# Side-chain requirements of a minibinder against a DNA polymerase V subunit

A phenylalanine on the target stands at the centre of the binding site, approached by two strands, a helix and a loop of an 82-residue minibinder. The target is the autoproteolytic subunit of the bacterial translesion error-prone DNA polymerase V.

Target sequence: MHQVVNKNFQWIHPSICAGTGFPSPADDYMDHPLDWNEFLIKHPAASFTVRVMGDSMSPLIPDGALVIVDKSLTPKNGDVVVAVYNGEFTLKQYAHNRQVNYLIPYNSKFPTITVKQGDEFQIWGVVTFSVQPHR

Starting binder sequence: MSKEYSAIKFPTKDGDILEFDLSFMSDEETEEQLKELAKYHKAGREGYEKALELIKEARKKGLGIEIEIDPDDFSIKYKLKQ

The predicted pose of the binder on its target:
Amino acid sequence: MHQVVNKNFQWIHPSICAGTGFPSPADDYMDHPLDWNEFLIKHPAASFTVRVMGDSMSPLIPDGALVIVDKSLTPKNGDVVVAVYNGEFTLKQYAHNRQVNYLIPYNSKFPTITVKQGDEFQIWGVVTFSVQPHR
Amino acid sequence: MSKEYSAIKFPTKDGDILEFDLSFMSDEETEEQLKELAKYHKAGREGYEKALELIKEARKKGLGIEIEIDPDDFSIKYKLKQ
């Protein structure tokens, strides 16, 4: 019944240890079912759901996926972000060096944005999870 | 508590659509977030004020709503949901 939905989170619900038959530290994990709200949404007041339609982040974030966006996080190199660039929202991987910010589509068929002096640029929030519905 | 779906869709230059879910926000929180979005999005304040009005009206009627702002002329299309 308790199923690991995303391989990145296999460590979070130790239900796969449930078949030992011996009392052990692992027994504590059998009494703690996965709470998806707690797992996915660390900062509820700052977290938002965004549905993505399109291919610029495929296959990392495919068409129709849901992303959880946390506005309270400080973005780091390599994060996927929702950003505002010259008055428009975009979903991209964020990269920076000391002087230049880049917004990089995971799908190489789409262009990388190099943020130039004078551009309006702000990271609105950091994507913490993506969830792909299959039905 | 059952919540009617409230969302606003923004197209991107890459042809994606980003649909922001506003369903779990109060009217006051929705206004605050739409004002923040209006600071940075080229649609301007009037587009977001109309979106807020439509969301509040749909909520009064117990209806869901999806709002889309046209990227070129900032006109609003919407679809009520039951």

All structures and binding outcomes described here are computed, and none has been measured.

That phenylalanine, F89, forms a hydrophobic surface with target V50, V52, L91 and W124. The binder's second strand pairs with the target backbone at T49, R51 and M53, laying its own L18 and F20 on this surface, while its first helix adds L37. At the margins, binder D14 and K42 form salt bridges with target K92 and E88, respectively. Each step applies one or two swaps to the current lead, initially the starting design, and is judged against it.

## The paired strand and its flanking loops

The first step combines L18→P and F20→M in the binder's second strand. L18 rests against target V52, F89, T90 and L91, and F20 against V50, F89 and W124. Predicted binding under these swaps is severely impaired. The binder cannot be placed reliably, so no new contacts can be described. Proline lacks an amide hydrogen and tends to distort strands, which makes it a plausible cause, although losing the aromatic ring may also matter.

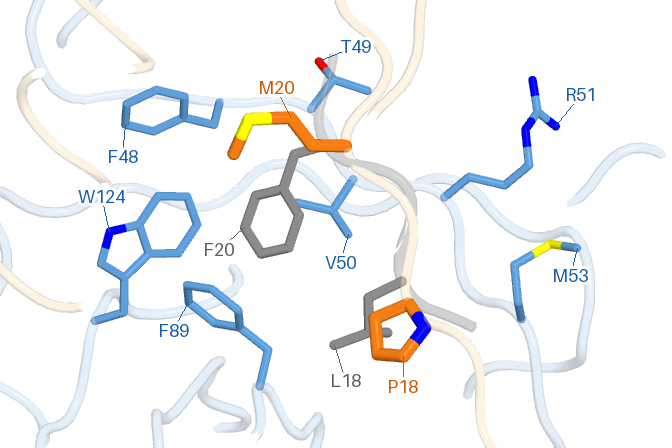
L18→P and F20→M near target V50, F89 and W124, with old side chains in gray, new ones in orange and target residues in blue. Dashes in these pictures mark polar contacts in a single prediction; the text follows the consensus of the predictions, so the two can differ.

The next step pairs K13→N, at a loop residue touching target E88, with L18→Y on the hydrophobic surface. The prediction reads as a probable large loss in affinity. N13 hydrogen-bonds to E88, and Y18 adds target V50 and a hydrogen bond to the L91 backbone. However, binder D21 loses its pairing with target T49, suggesting that the bulkier ring is accommodated at the strand's expense.

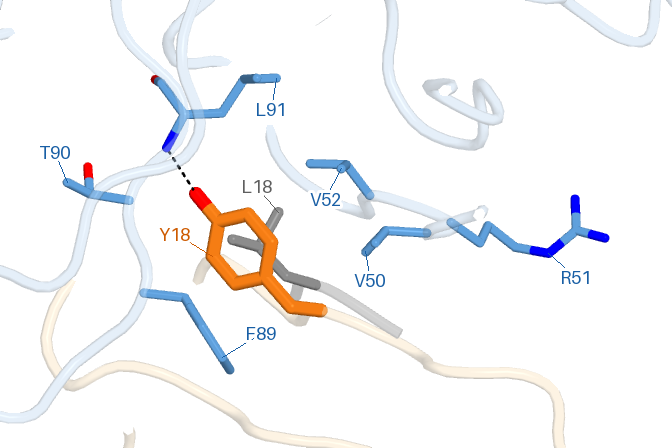
L18→Y among target V50, V52, F89 and L91.

L18→A shortens the same leucine, while K42→R replaces a loop lysine that bonds to the target's G87 backbone and E88 side chain. With these changes, computed affinity falls. R42 keeps both bonds and binder K13 gains contacts, but A18 only grazes target V50 and R51. Lost hydrophobic packing is the likelier explanation.

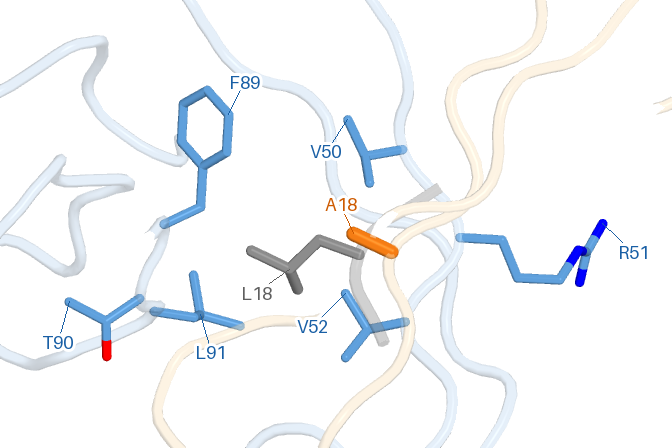
L18→A beside target V50, R51, V52 and F89.

D14→E lengthens the loop aspartate that bridges to target K92 and lies against S56 and F110, and L18→V trims the strand leucine. Binding is predicted to be impaired. E14 loses the salt bridge and scarcely reaches F110, while V18 retains only target F89 and T90. Conserving charge and hydrophobicity apparently does not suffice when reach changes.

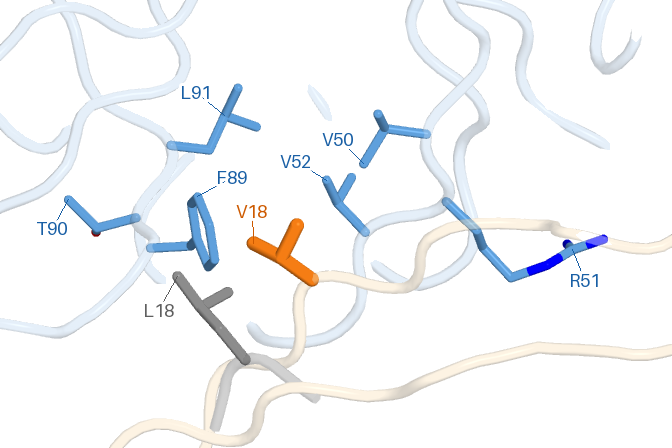
L18→V with target V52, F89, T90 and L91.

D16→Y replaces a strand aspartate that touches target G54 and hydrogen-bonds to D55 and S56, and F20→Q removes the ring facing target F89 and W124. The calculation points to a large loss in affinity. No dependable arrangement of the complex emerges. A polar amide probably suits the aromatic surface poorly, and tyrosine may crowd the target loop, but the effects cannot be separated.

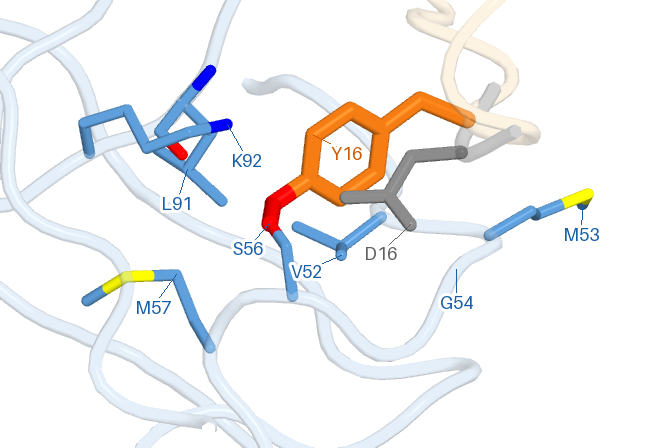
D16→Y near target G54, S56 and L91.

## The helix and the polar margins

Y40→Q alters a helix residue that lies against target V84 and Q122 and hydrogen-bonds to the latter. Through this swap, modelled affinity holds roughly steady, and the lead is unchanged. Q40 touches only V84, which suggests that the Q122 interaction contributes little.

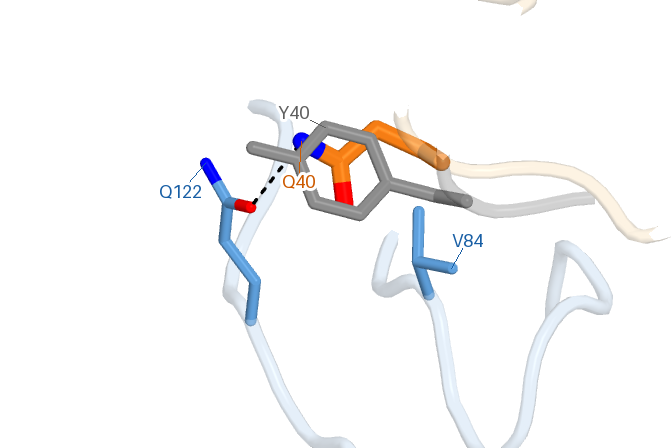
Y40→Q beside target V84 and Q122.

D14→N neutralises the binder's partner for target K92, while E19→D shortens a strand residue that pairs with the target R51 backbone and touches M53. Binding is expected to be greatly impaired. D19 preserves its contacts and adds packing against R51, whereas N14 merely brushes K92 and F110. The missing salt bridge is a likely cause, though aspartate's low strand propensity could contribute.

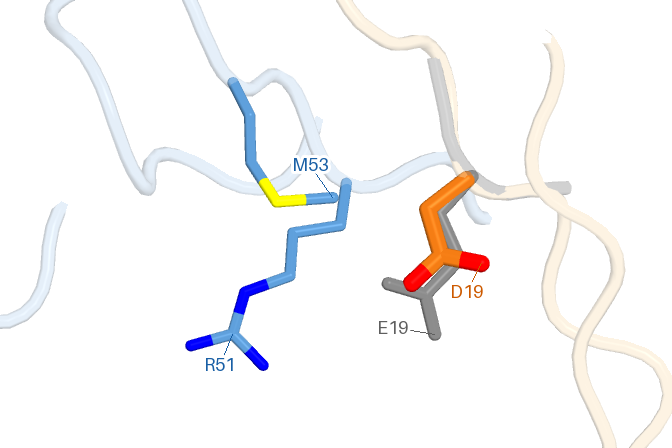
E19→D with target R51 and M53.

D14→M and K42→R together alter the binder's bridges to target K92 and E88. The computed result is probably a loss in affinity. M14 settles against target K92, P111 and I113, and R42 holds no lasting contact. Binder D16 takes up a bridge to K92, but this seemingly does not compensate for the two that disappear.

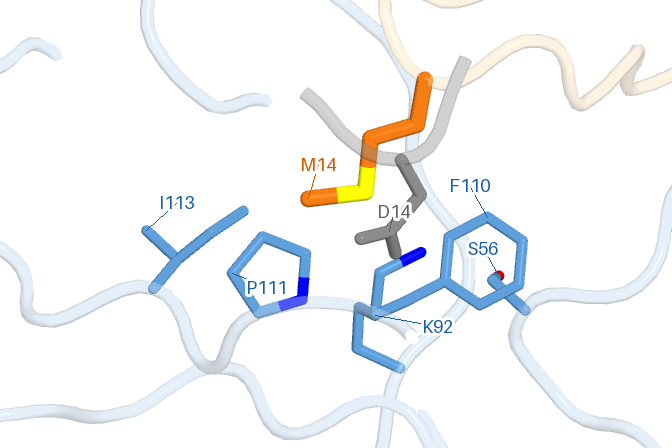
D14→M near target K92, F110, P111 and I113.

## The hydrophobic centre and its surroundings

L18→A now accompanies L37→R, which replaces the helix leucine resting on target F89 and W124. Once the binder is so modified, its predicted affinity falls steeply. The complex has no well-defined geometry. Removing packing from the strand while bringing a charge to the aromatic surface plausibly undermines the centre from both sides.

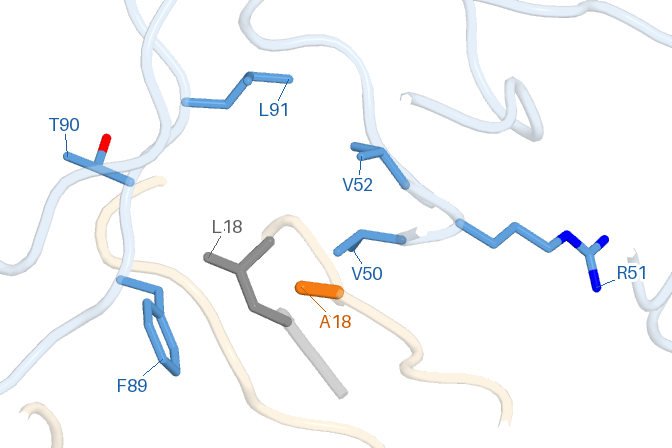
L18→A with target V52, F89, T90 and L91.

E19→W and F20→W enlarge adjacent strand residues, the first contacting target R51 and M53, the second V50, F89 and W124. Modelled binding is impaired. W20 extends to target F48 and V82, while W19 keeps the backbone pairing but leaves M53, and binder Y40 loses its hydrogen bond. The contacts do not clearly explain the result, but broader coverage is evidently no guarantee of improvement.

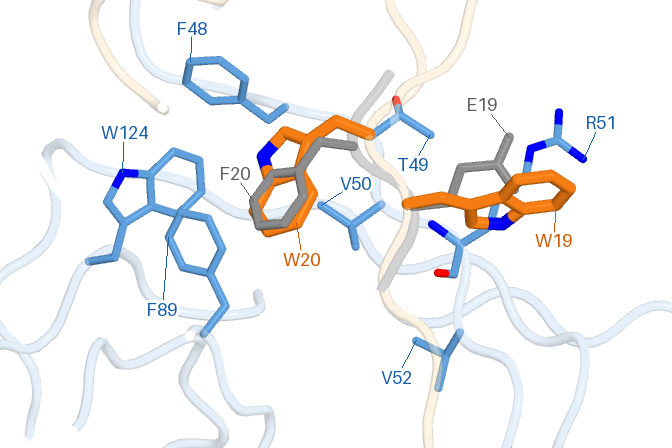
E19→W and F20→W near target F48, R51, F89 and W124.

D14→S removes the carboxylate facing target K92, and L18→I moves the branch point of the leucine on the hydrophobic surface. The likely outcome, as computed, is a large loss in affinity. S14 hardly meets target F110, and I18 keeps V52, F89 and T90 but misses L91. Binder D16 again bridges to K92, apparently an inadequate substitute, although isoleucine's shape may share responsibility.

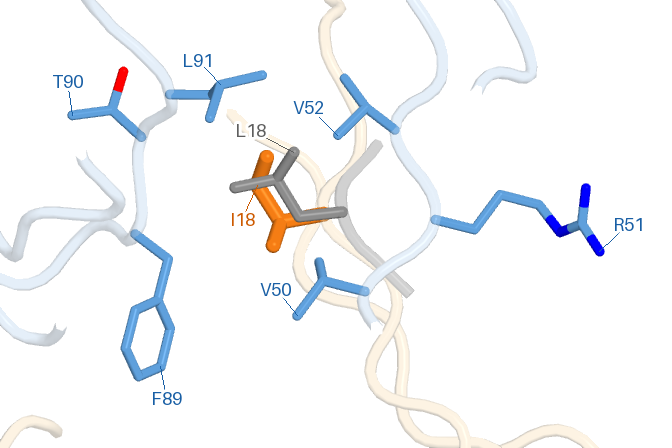
L18→I among target V52, F89, T90 and L91.

L37→M changes only the helix leucine against target F89 and W124. Through this swap, predicted affinity rises, and the variant becomes the current lead. M37 keeps both contacts and reaches target F48, as does binder F20. The flexible, nonpolar methionine may fit the aromatic rings better, outweighing the loss of the binder E36 bridge to target K71 and the Y40 hydrogen bond to target Q122.

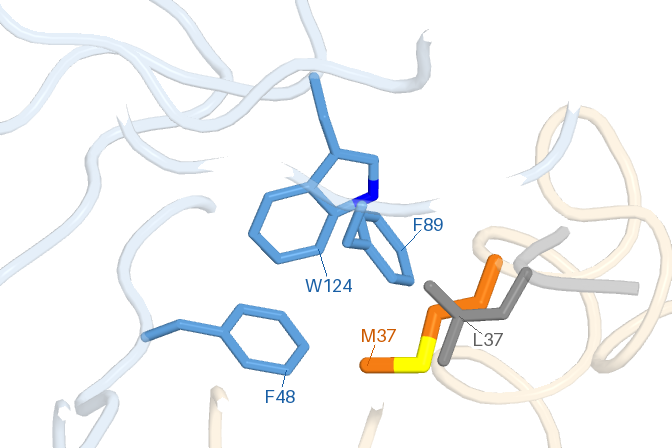
L37→M with target F48, F89 and W124.

## The first two strands and their connecting loop

With M37 carried forward, P11→L changes a first-strand residue that has no persistent target contact. Predicted binding is essentially preserved, and the swap is not retained. L11 likewise stays clear of the target, which probably accounts for its neutrality despite some repacking around target F48 and W124.

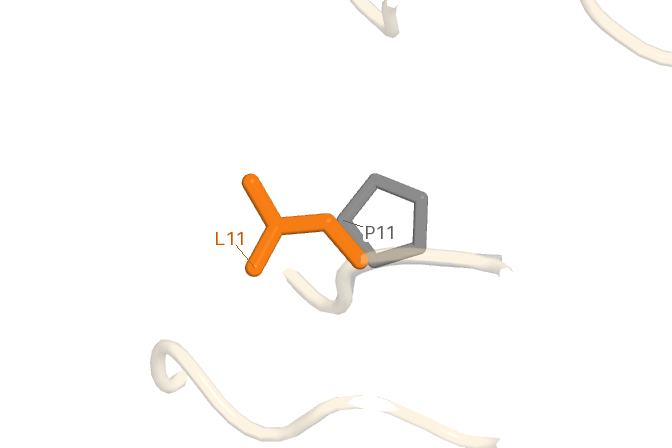
P11→L, with no target residue near enough to be drawn.

D14→H replaces the partner of target K92, and E19→M the strand residue beside target R51 and M53. The prediction indicates a probable large loss in affinity. M19 maintains the pairing and lies against both residues, but H14 has only a glancing contact with target F110. As in the earlier D14 variants, the broken salt bridge offers a plausible explanation.

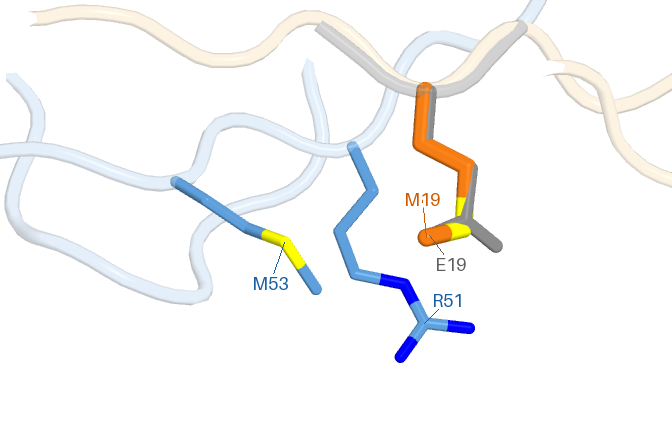
E19→M beside target R51 and M53.

D16→M removes the carboxylate hydrogen-bonded to target D55 and S56, while A43→Y enlarges a loop residue without a stable target contact. Computed affinity holds about steady, and neither swap is kept. M16 lies against target G54, S56 and L91, and Y43 remains unengaged. This packing, with a new hydrogen bond from binder D14 to S56, may offset the lost polar bonds.

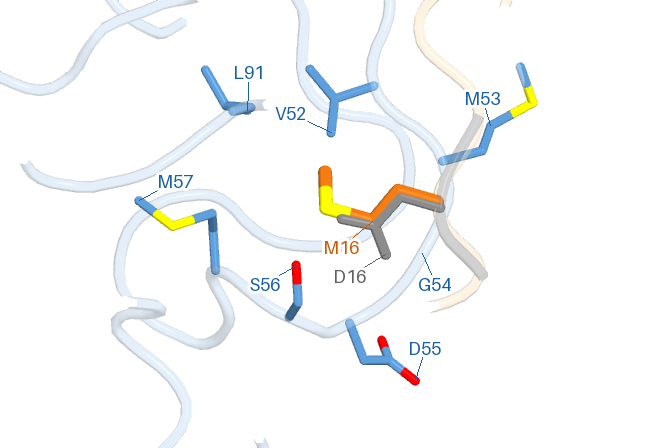
D16→M near target G54, D55, S56 and L91.

D16→F alone replaces the same aspartate beside the target's G54–S56 loop. Binding under this swap is predicted to be severely impaired. F16 touches the same residues as methionine does, but binder D14 loses its packing with target S56, and binder L18 with target V52. A rigid ring may displace neighbours where a flexible chain adapts, consistent with the earlier tyrosine variant.

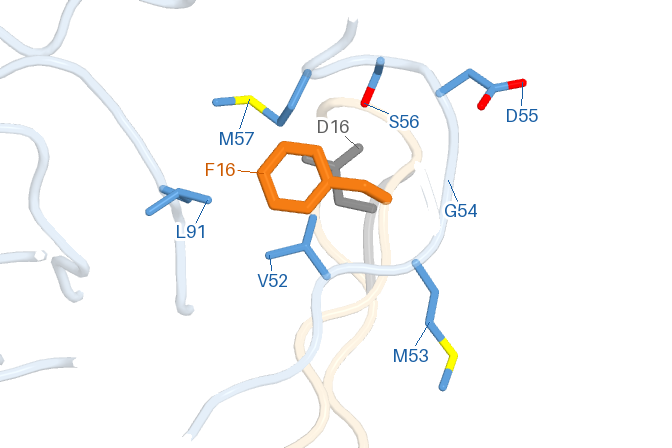
D16→F near target V52, G54, S56 and L91.

## Around target G87, E88 and F89

F10→V shrinks a first-strand residue touching target F89, and K79→R alters a residue in the binder's fourth strand with no sustained target contact. The calculation suggests a gain in affinity, and both swaps join the current lead. V10 still meets F89, R79 remains unengaged, and a few contacts vanish, including that of binder M37 with target F48. The contacts do not explain the gain; valine's preference for strands may help, but neither swap is tested alone.

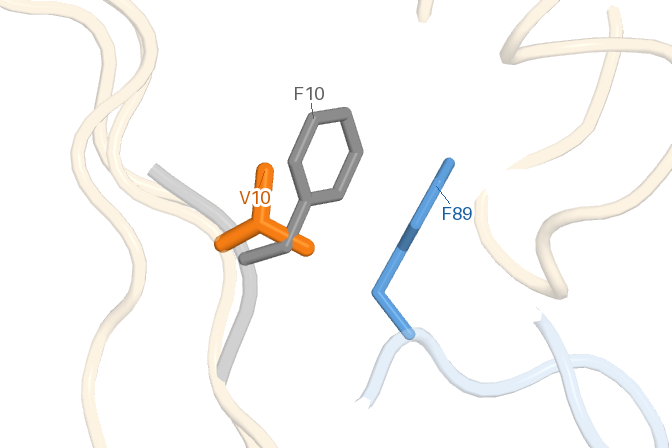
F10→V beside target F89.

T12→M changes another first-strand neighbour of target F89, and K42→Q neutralises the lysine engaging target G87 and E88. With these swaps, expected affinity falls. M12 shifts to target T90, while Q42 keeps its backbone bond to G87 but gives up E88. The lost salt bridge may be responsible, as may the reduced packing of binder D14 and L18.

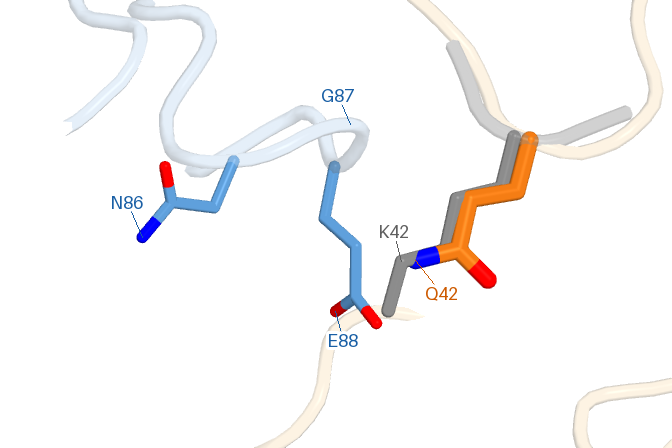
K42→Q with target N86, G87 and E88.

K13→P replaces the loop residue against target E88, and Y40→L the helix residue against target V84 and Q122. Predicted binding is improved, and both swaps are adopted. Each new side chain touches the same partners as before, so contacts alone give no reason. Proline may stiffen the loop preceding binder D14, or leucine may favour the helix, but neither can be credited separately.

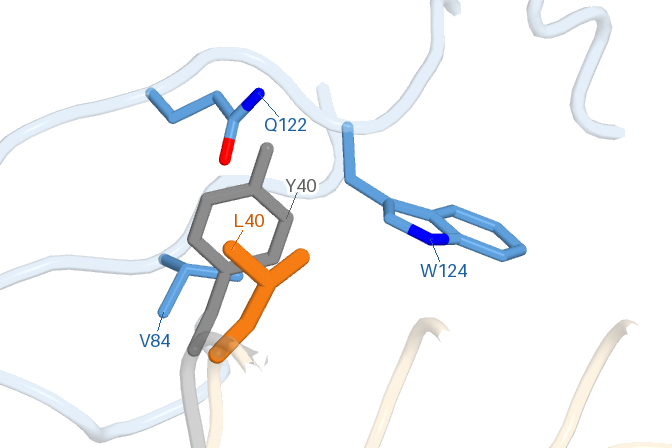
Y40→L near target V84, Q122 and W124.

## The interface as a whole

The best design overall carries F10→V, K13→P, L37→M, Y40→L and K79→R, and is predicted to bind far better than the starting design.

Final binder sequence: MSKEYSAIKVPTPDGDILEFDLSFMSDEETEEQLKEMAKLHKAGREGYEKALELIKEARKKGLGIEIEIDPDDFSIKYRLKQ

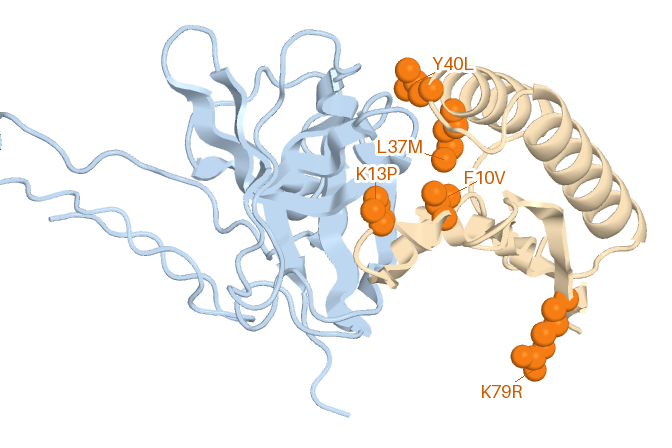
The final complex, with the target in pale blue, the binder in pale orange and side chains that differ from the start as orange spheres.

The predictions favour a binder strand whose residues 17, 19 and 21 pair with target M53, R51 and T49, presenting leucine at 18 and phenylalanine at 20 to the hydrophobic surface. They also favour aspartate at binder position 14 for target K92 and, more tentatively, lysine at 42 for target E88. Every replacement at 14, 18, 19, 20 or 42 accompanies a predicted loss, although always alongside a second swap.

Around this core, the clearest computed preference is for methionine at binder position 37, facing target F89. Valine at 10, proline at 13 and leucine at 40 belong to favourable pairs, while position 16 suits aspartate and appears to tolerate methionine. The predictions argue against aromatic rings at 16, proline or altered bulk at 18, a polar or oversized residue at 20, a positive charge at 37, and any change in the length or charge of D14.